Q: What is the target?

A: Bacterial Endonuclease III, a DNA repair enzyme that removes damaged pyrimidines.

Q: Its sequence is: MQAQIVNKIFEIFSKNNPNPKTELIYKNDFTLLVAVILSAQATDISVNLATKSLFATYDTPEKILELGEEGLKKYIKSIGLFNSKAKNIIALCKILISNYQASVPNDFKALIKLPGVGRKTANVVLNCLFGMPTMAVDTHVFRVANRIGLAKGDTPEIVENELLQIIDTKWLTHAHHWLILHGRYICKARKPDCDICPIKEYCDYYFNLK

The starting 64-residue minibinder is: EQERRIRRAERAQEEARRRLRAAGLEQETPPFDDDDIDLNNMDAEDFEQYFQIIEAYLDEELGR

In silico complex, binder last:
């Protein structure tokens, strides 16, 4: 796709939503990291429901350790895979206290070594907390990128690298959130809402429907 | 036991990919293996819910 067309797409996204944000609710750097970990294979709605009461009291690594694994499970039992997530979060809190002064590290390699933190979670955290121009590729970003023709790839990592190359650096800080919200609410998996899509005139998928 | 659960989860992932391919969605849908989820460290009690999560993913992607 030509760079001029890519810029037009992101100009439209920026005009329609100039300051896109995660839909996860959080209070600080640590609670964002926990919310993103909890969101793996879960909905933001289910995470936000569970964390509303959890983060009201337990918003630091030390407080989560005081709560303990069994106490944490009681708060998050409605979230998918909550047994594994509770175990990982307790272990993660110990590492943050021991190695990072109870703070979230601003470093990709440090983040992916944390229990429950893979490439996608690390990229989201770096972007949301530290404004880094990372491109987390979940199912929504993957679908949207391939459909539009912004990036063609068989894996999230290939799509991530292609998006980082084709998207002008001035858009990258917000691009993840524009793409994920577009995929969540407009360019849906089964029935994309192409009739209301503001970028359909630049979309390979839409032109192939004709 | 744990190895058996992992193999079952891997087969469920592959079957999900096959169904998406049959529906023509393969190029738009990533492999269902999230690097934030480590099957080798998954709590035994979570595996049944993991299978339910795969089915819910398919229902959403296939429009059910």
């Amino acid at each position: 796709m030509q760079a001029q067309i890519v810029n037009k797409i992101f100009e439209i996204f920026s005009k329609n939503n100039p300051n896109p944000k995660t839909e996860l609710i959080y209070k600080n750097d640590f609670t964002l990291l926990v919310a993103v970990i909890l969101s793996a294979q879960a909905t933001d709605i289910s995470v936000n429901l569970a964390t509303k009461s959890l983060f009201a009291t337990y918003d630091t690594p030390e407080k989560i350790l005081e709560l303990g694994e069994e106490g944490l499970k009681k708060y998050i039992k409605s979230i998918g895979l909550f047994n594994s997530k509770a175990k990982n979060i307790i272990a993660l809190c110990k590492i943050l206290i021991s190695n990072y002064q109870a703070s979230v590290p601003n470093d990709f390699k440090a983040l992916i070594k944390l229990p429950g933190v893979g490439r996608k979670t690390a990229n989201v955290v770096l972007n949301c907390l530290f404004g880094m121009p990372t491109m987390a590729v979940d199912t929504h970003v993957f679908r949207v990128a391939n459909r539009i023709g912004l990036a063609k790839g068989d894996t999230p990592e290939i799509v991530e690298n292609e998006l980082l190359q084709i998207i002008d650096t001035k858009w990258l800080t917000h691009a993840h959130h524009w793409l994920i919200l577009h995929g969540r609410y407009i360019c849906k998996a089964r029935k994309p809402d192409c009739d209301i899509c503001p970028i359909k005139e630049y979309c390979d998928y839409y032109f192939n429907l004709k | 036991e744990q190895e058996r659960r992992i193999r079952r989860a891997e087969r469920a992932q592959e079957e999900a990919r096959r169904r998406l391919r049959a529906a023509g969605l393969e190029q738009e849908t990533p492999p269902f293996d999230d690097d934030d989820i480590d099957l080798n460290n998954m709590d035994a009690e979570d595996f049944e819910q993991y299978f339910q999560i795969i089915e819910a993913y398919l229902d959403e992607e296939l429009g059910r």

What is the site like?

A: It spans several target helices and loops. Basic residues such as Arg119, Lys120 and Arg143 lie among nonpolar ones like Leu81 and Phe142 and polar ones like Gln41 and Asn83. All structures and binding changes here come from a model's assessment of each variant, not from measurement.

Q: The first step mutates the binder's Glu61, in helix 3. What does Glu61Val do?

A: It is predicted to be harmless, with no real gain. Glu61 only grazes the target's Arg143, Ala189 and Arg190, and valine still grazes the latter two. Meanwhile, the binder's Glu28 switches its salt bridge from target Arg147 to Arg143. The starting design remains the current lead.

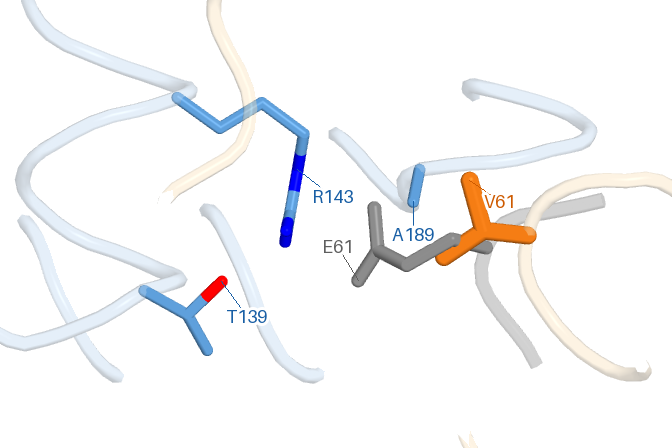
Glu61Val near target Thr139, Arg143 and Ala189, with the old side chain gray, the new one orange and target residues blue. Each close-up shows one of several predicted models, with close polar atoms joined by dashes; only those that persist from model to model count as bonds in the text.

Q: What about Ile37Tyr, Glu60Asn and Glu61Leu together?

A: They are predicted to destabilize the complex greatly and are dropped. The binder's loop residue Ile37 rests against target Ala40, Gln41 and Leu81, while both glutamates are peripheral. A bulky tyrosine may not fit there, but the variant has no reliable placement, and the three effects cannot be separated.

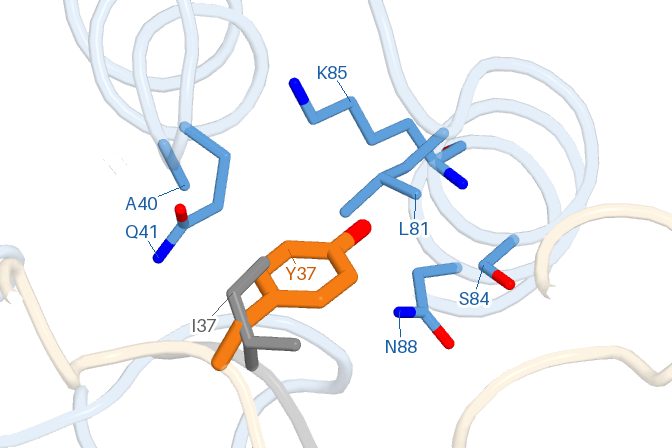
Ile37Tyr beside target Ala40, Gln41 and Leu81.

Q: And Gln27Trp and Thr29Arg, in helix 2, with Glu61Val?

A: This trio is predicted to stabilize the complex and becomes the current lead. Gln27 and Thr29 hardly reach the target. Trp27 lies against its Arg143, Asn146 and Arg147, while Arg29 meets its Phe142 and Pro156 and hydrogen-bonds to the Asp154 backbone. Since Glu61Val alone changes little, the larger helix 2 side chains probably supply the gain by covering more surface.

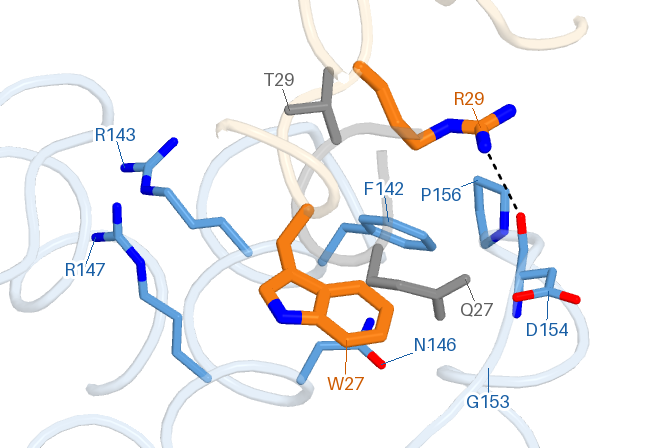
Gln27Trp and Thr29Arg among target Phe142, Arg143, Asn146, Arg147, Asp154 and Pro156.

Q: How does that lead respond to Arg29Lys with Asn41Leu?

A: The pair is predicted to be harmful, so neither is kept. Lys29 retains the target's Phe142 and the Asp154 backbone bond but loses Pro156. In the binder's loop, Leu41 skims target Ser84, Lys87 and Asn88 much as asparagine does. The loss of arginine's broad tip, or a greasy residue beside a polar patch, could be responsible.

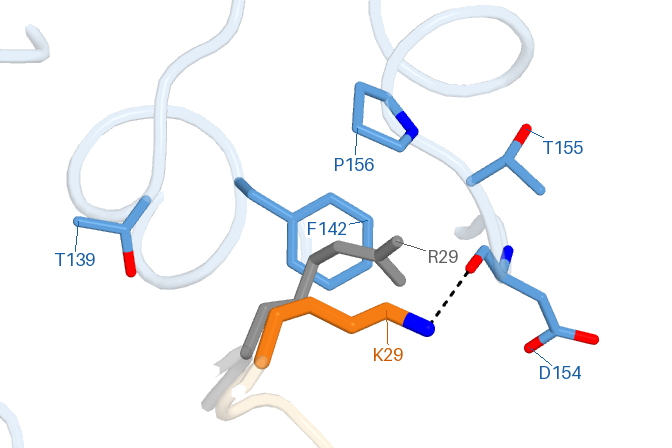
Arg29Lys near target Phe142, Asp154 and Pro156.

Q: What follows from Glu28Lys and Asp46Arg?

A: They are predicted to destabilize the complex severely and are discarded. The binder's Glu28 pairs with target Arg143 and hydrogen-bonds to Thr139. Its Asp46, in helix 3, accepts hydrogen bonds from the target backbone at Asn83 and Ser84. Positive side chains would plausibly spoil both arrangements, although the model cannot place this variant with confidence.

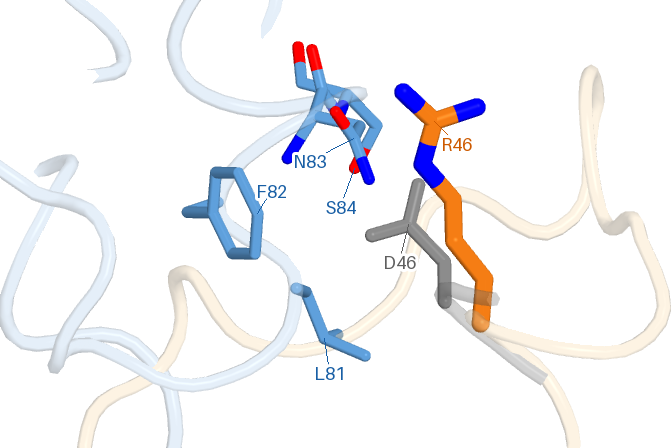
Asp46Arg by target Leu81, Asn83 and Ser84, with the variant laid onto the earlier design's pose.

Q: How about Asp34Glu with Asp46Tyr?

A: This combination is predicted to be very harmful, leaving the current lead in place. The binder's Asp34 hydrogen-bonds to target Gln41 and forms a salt bridge with Lys120. Glutamate preserves that charge, whereas tyrosine swaps Asp46's compact carboxylate for a large ring. That makes position 46 the likelier cause, though it is not isolated and no dependable pose emerges.

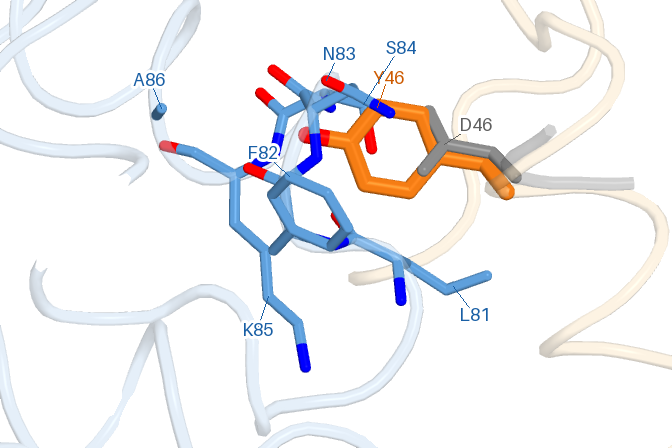
Asp46Tyr by target Leu81, Asn83 and Ser84, with the variant overlaid on the earlier design's pose.

Q: What does Glu45Gln do, next door in helix 3?

A: It is predicted to be neutral and is not adopted. Both side chains touch the target's Phe82 and hydrogen-bond to its Asn83. An amide can make that bond too, so the charge seems unnecessary.

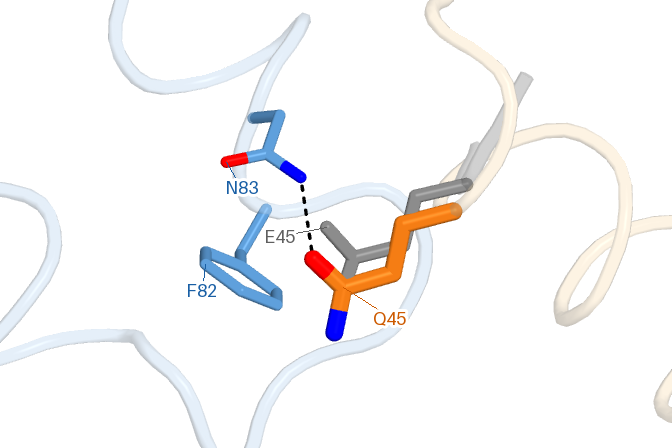
Glu45Gln next to target Phe82 and Asn83.

Q: And Asp36Ser, in the binder's acidic loop?

A: The mutation is predicted to be harmless, and the lead stays. Asp36 hydrogen-bonds to target Gly118 and Thr121 and pairs with Lys120. Serine gives all that up, merely brushing Ala40 and Gly116, and two binder hydrogen bonds to target Gln41 also vanish. The contacts do not explain why this costs so little.

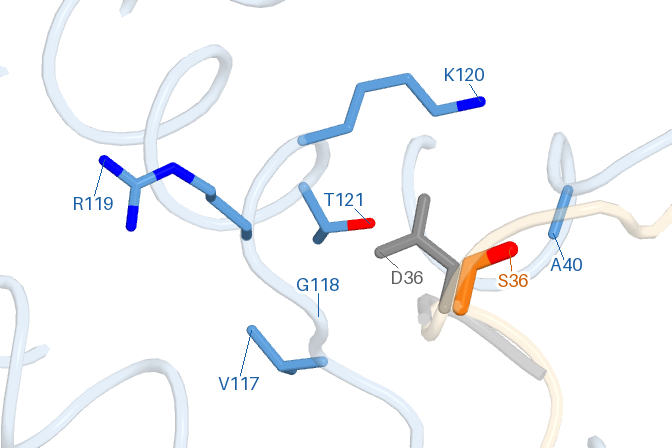
Asp36Ser near target Ala40, Gly118, Lys120 and Thr121.

Q: What happens with Trp27Leu?

A: It is predicted to leave stability about the same and is not carried forward. Leucine keeps the target's Asn146 and Arg147 but loses Arg143. Elsewhere, the binder's Ile37 gains contact with target Gln41 as its Phe32 loses it. The large ring appears dispensable.

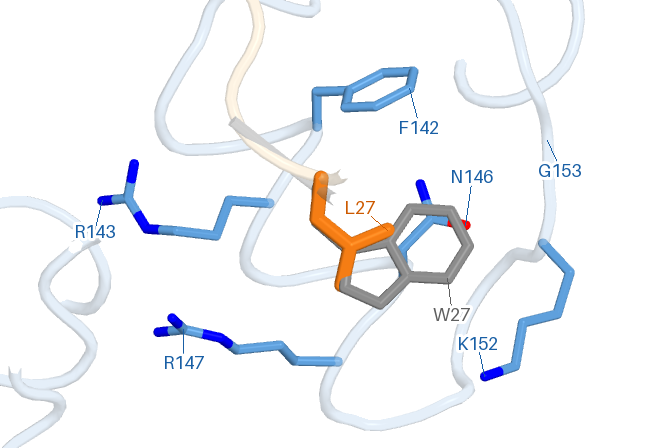
Trp27Leu facing target Arg143, Asn146 and Arg147.

Q: What about Asp35Val plus Tyr50Trp?

A: Together they are predicted to destabilize the complex, so both are set aside. The binder's Asp35 touches target Gly118 and hydrogen-bonds to the Arg119 backbone, while valine finds no lasting contact. In helix 3, Trp50 sits more fully against target Leu81 than tyrosine does, but the binder's Met42 loses that leucine. The missing backbone bond is a plausible cause, though tryptophan may contribute.

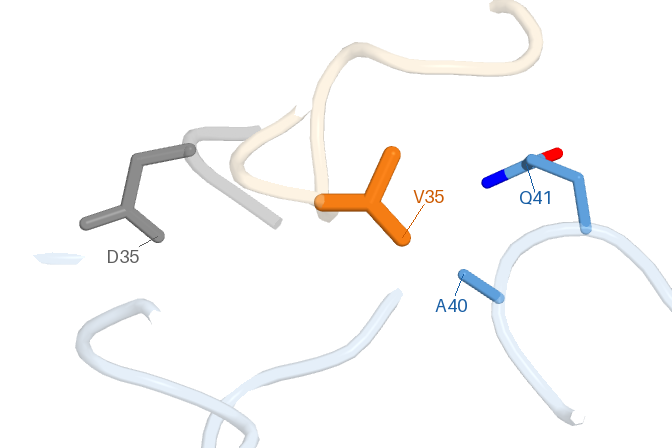
Asp35Val with target Ala40 and Gln41, the old binder laid onto the new pose.

Q: How does Asp36Glu fare?

A: It is predicted to make little difference, and Asp36 stays. The longer acid still pairs with target Lys120 and hydrogen-bonds to Thr121, though not to Gly118. With serine also tolerated, this position seems undemanding.

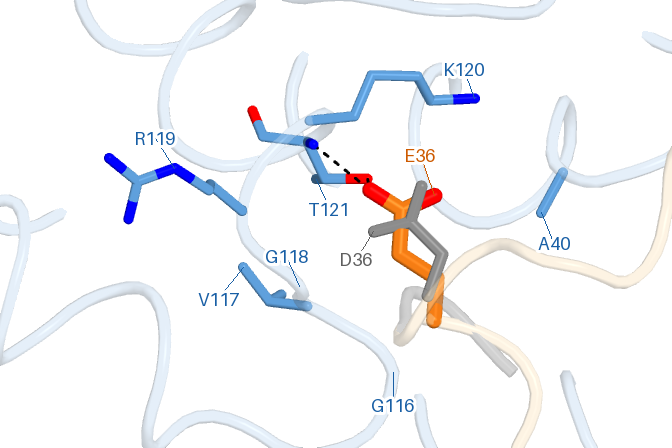
Asp36Glu beside target Gly118, Lys120 and Thr121.

Q: And Trp27Thr?

A: This step is predicted to be harmless without displacing the lead. Like leucine, threonine reaches target Asn146 and Arg147 but not Arg143. Even a small polar side chain seems sufficient, hinting that Arg29 may matter more to the earlier gain.

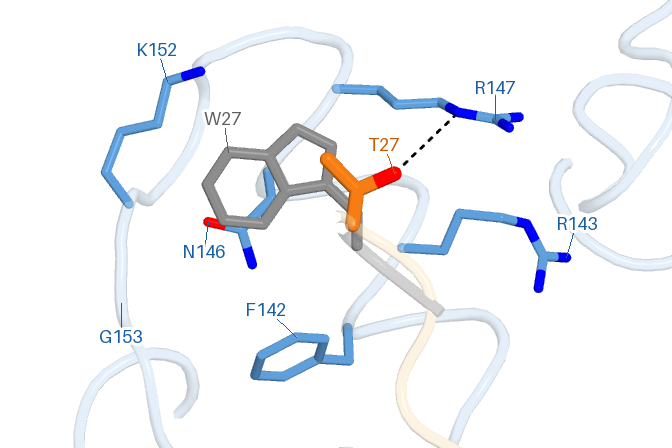
Trp27Thr facing target Arg143, Asn146 and Arg147.

Q: What if Trp27Glu comes with Phe32Leu?

A: The pair is predicted to be neutral and is not retained. Glu27 touches the same three target residues as tryptophan, forming no salt bridge with either arginine. Leu32, in helix 2, still meets target Gln41 but gives up the backbone hydrogen bond to it and the contact with Leu81. New contacts from binder residues 43, 46 and 49 may compensate.

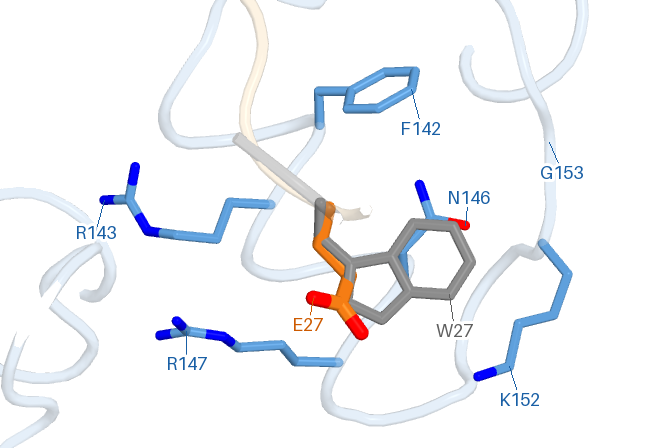
Trp27Glu near target Arg143, Asn146 and Arg147.

Q: What does Pro31Phe do in helix 2?

A: It is predicted to be helpful and joins the current lead. Proline scarcely meets the target's Gln41. Phenylalanine lies against it and makes a backbone hydrogen bond to it, replacing the one from binder Phe32. The binder's Pro30 also takes over target Phe142 and Pro156 from Arg29. Added surface and a freer backbone probably let this stretch settle better.

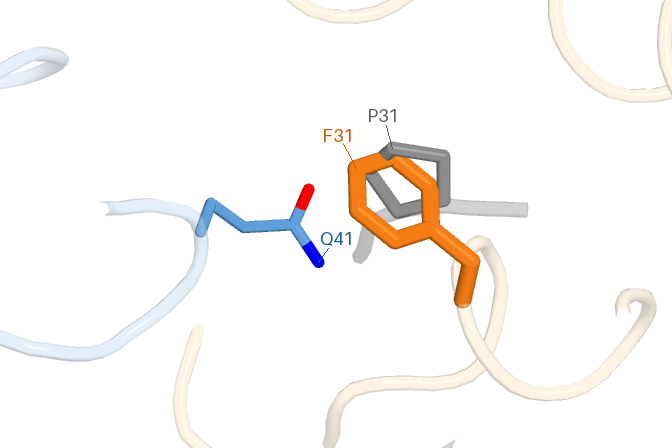
Pro31Phe beside target Gln41.

Q: What comes of Glu28Phe, Asp36Glu and Asn41Asp on that lead?

A: They are predicted to destabilize the complex sharply, and none is kept. Phe28 touches target Arg143 and Ala189 but cannot form the salt bridge. In this lead, the binder's Asn41 hydrogen-bonds to target Ser84, Lys87 and Asn88, and aspartate loses those bonds. Glu36 keeps its links to target Lys120 and Thr121 and is tolerated alone in the previous lead, so suspicion falls on the other two.

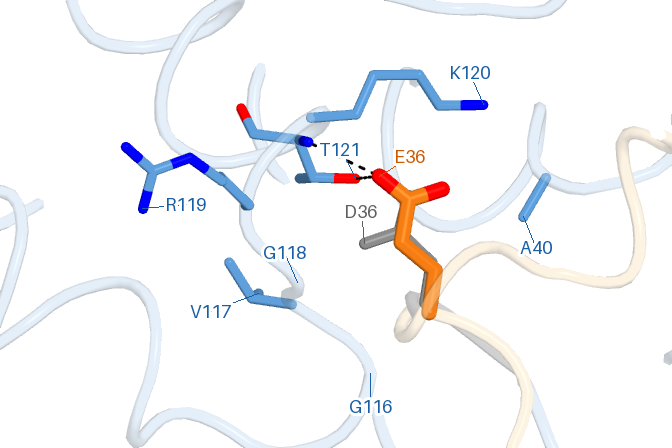
Asp36Glu near target Gly118, Lys120 and Thr121.

Q: And Pro30Ala with Asp43Asn?

A: These are predicted to stabilize the complex, and both are kept. Ala30 holds on to target Phe142 and trades Pro156 for Thr139, while the binder's Asp33 picks up Pro156. In the loop, Asn43 adds a hydrogen bond to target Asn83, which aspartate only touches. Either removing proline's constraint or adding an amide that can donate hydrogen bonds could explain the gain.

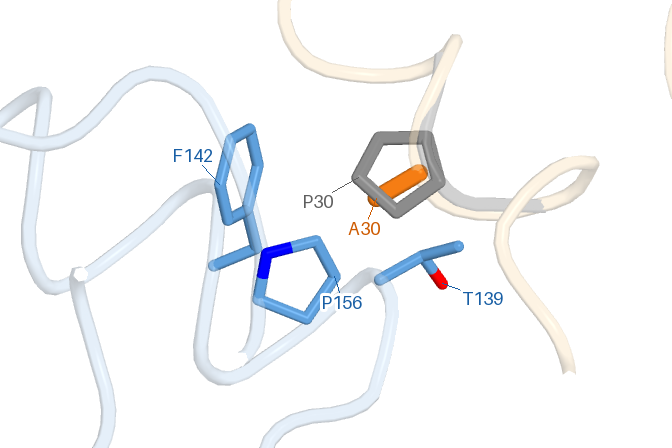
Pro30Ala near target Thr139, Phe142 and Pro156.

Q: Which design is best overall?

A: This one, carrying Gln27Trp, Thr29Arg, Pro30Ala, Pro31Phe, Asp43Asn and Glu61Val. It is predicted to bind far better than the start, with a confidently modelled interface.

Its sequence is: EQERRIRRAERAQEEARRRLRAAGLEWERAFFDDDDIDLNNMNAEDFEQYFQIIEAYLDEVLGR

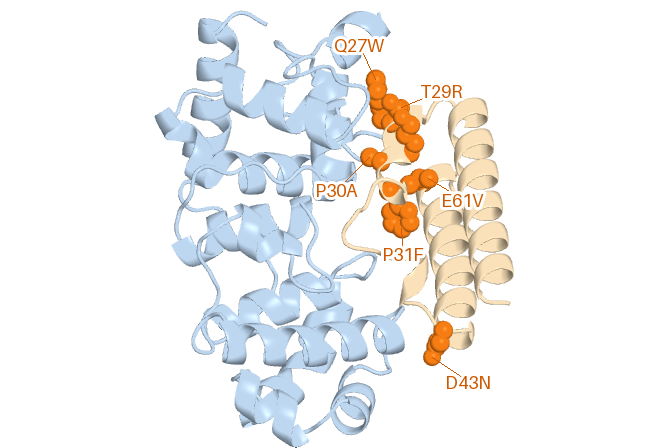
The final complex, with the target pale blue, the binder pale orange and side chains that differ from the start as orange spheres.

Q: So what does this target want from a binder?

A: In helix 2, the predictions favor phenylalanine at 31 against target Gln41, the clearest single gain. They also favor Glu28 opposite target Arg143, Arg29 reaching Phe142 and Asp154, and alanine at 30 in combination with Asn43.

In the loop and helix 3, they favor Asp35 and Asp46 as short acceptors for the target backbone at Arg119 and at Asn83 and Ser84. Asparagines at 41 and 43 suit the polar patch from target Asn83 to Asn88. The binder's Ile37 lies against target Ala40 and Gln41, while its Met42, Tyr50 and Ile53 cover Leu81. Positions 27, 36, 45 and 61 tolerate the alternatives tried.

The predictions argue against losing the acids at 28, 35 and 46, putting a bulky ring at 37, or replacing Asn41. Those warnings all come from combined mutations, so each is an inference about the individual position.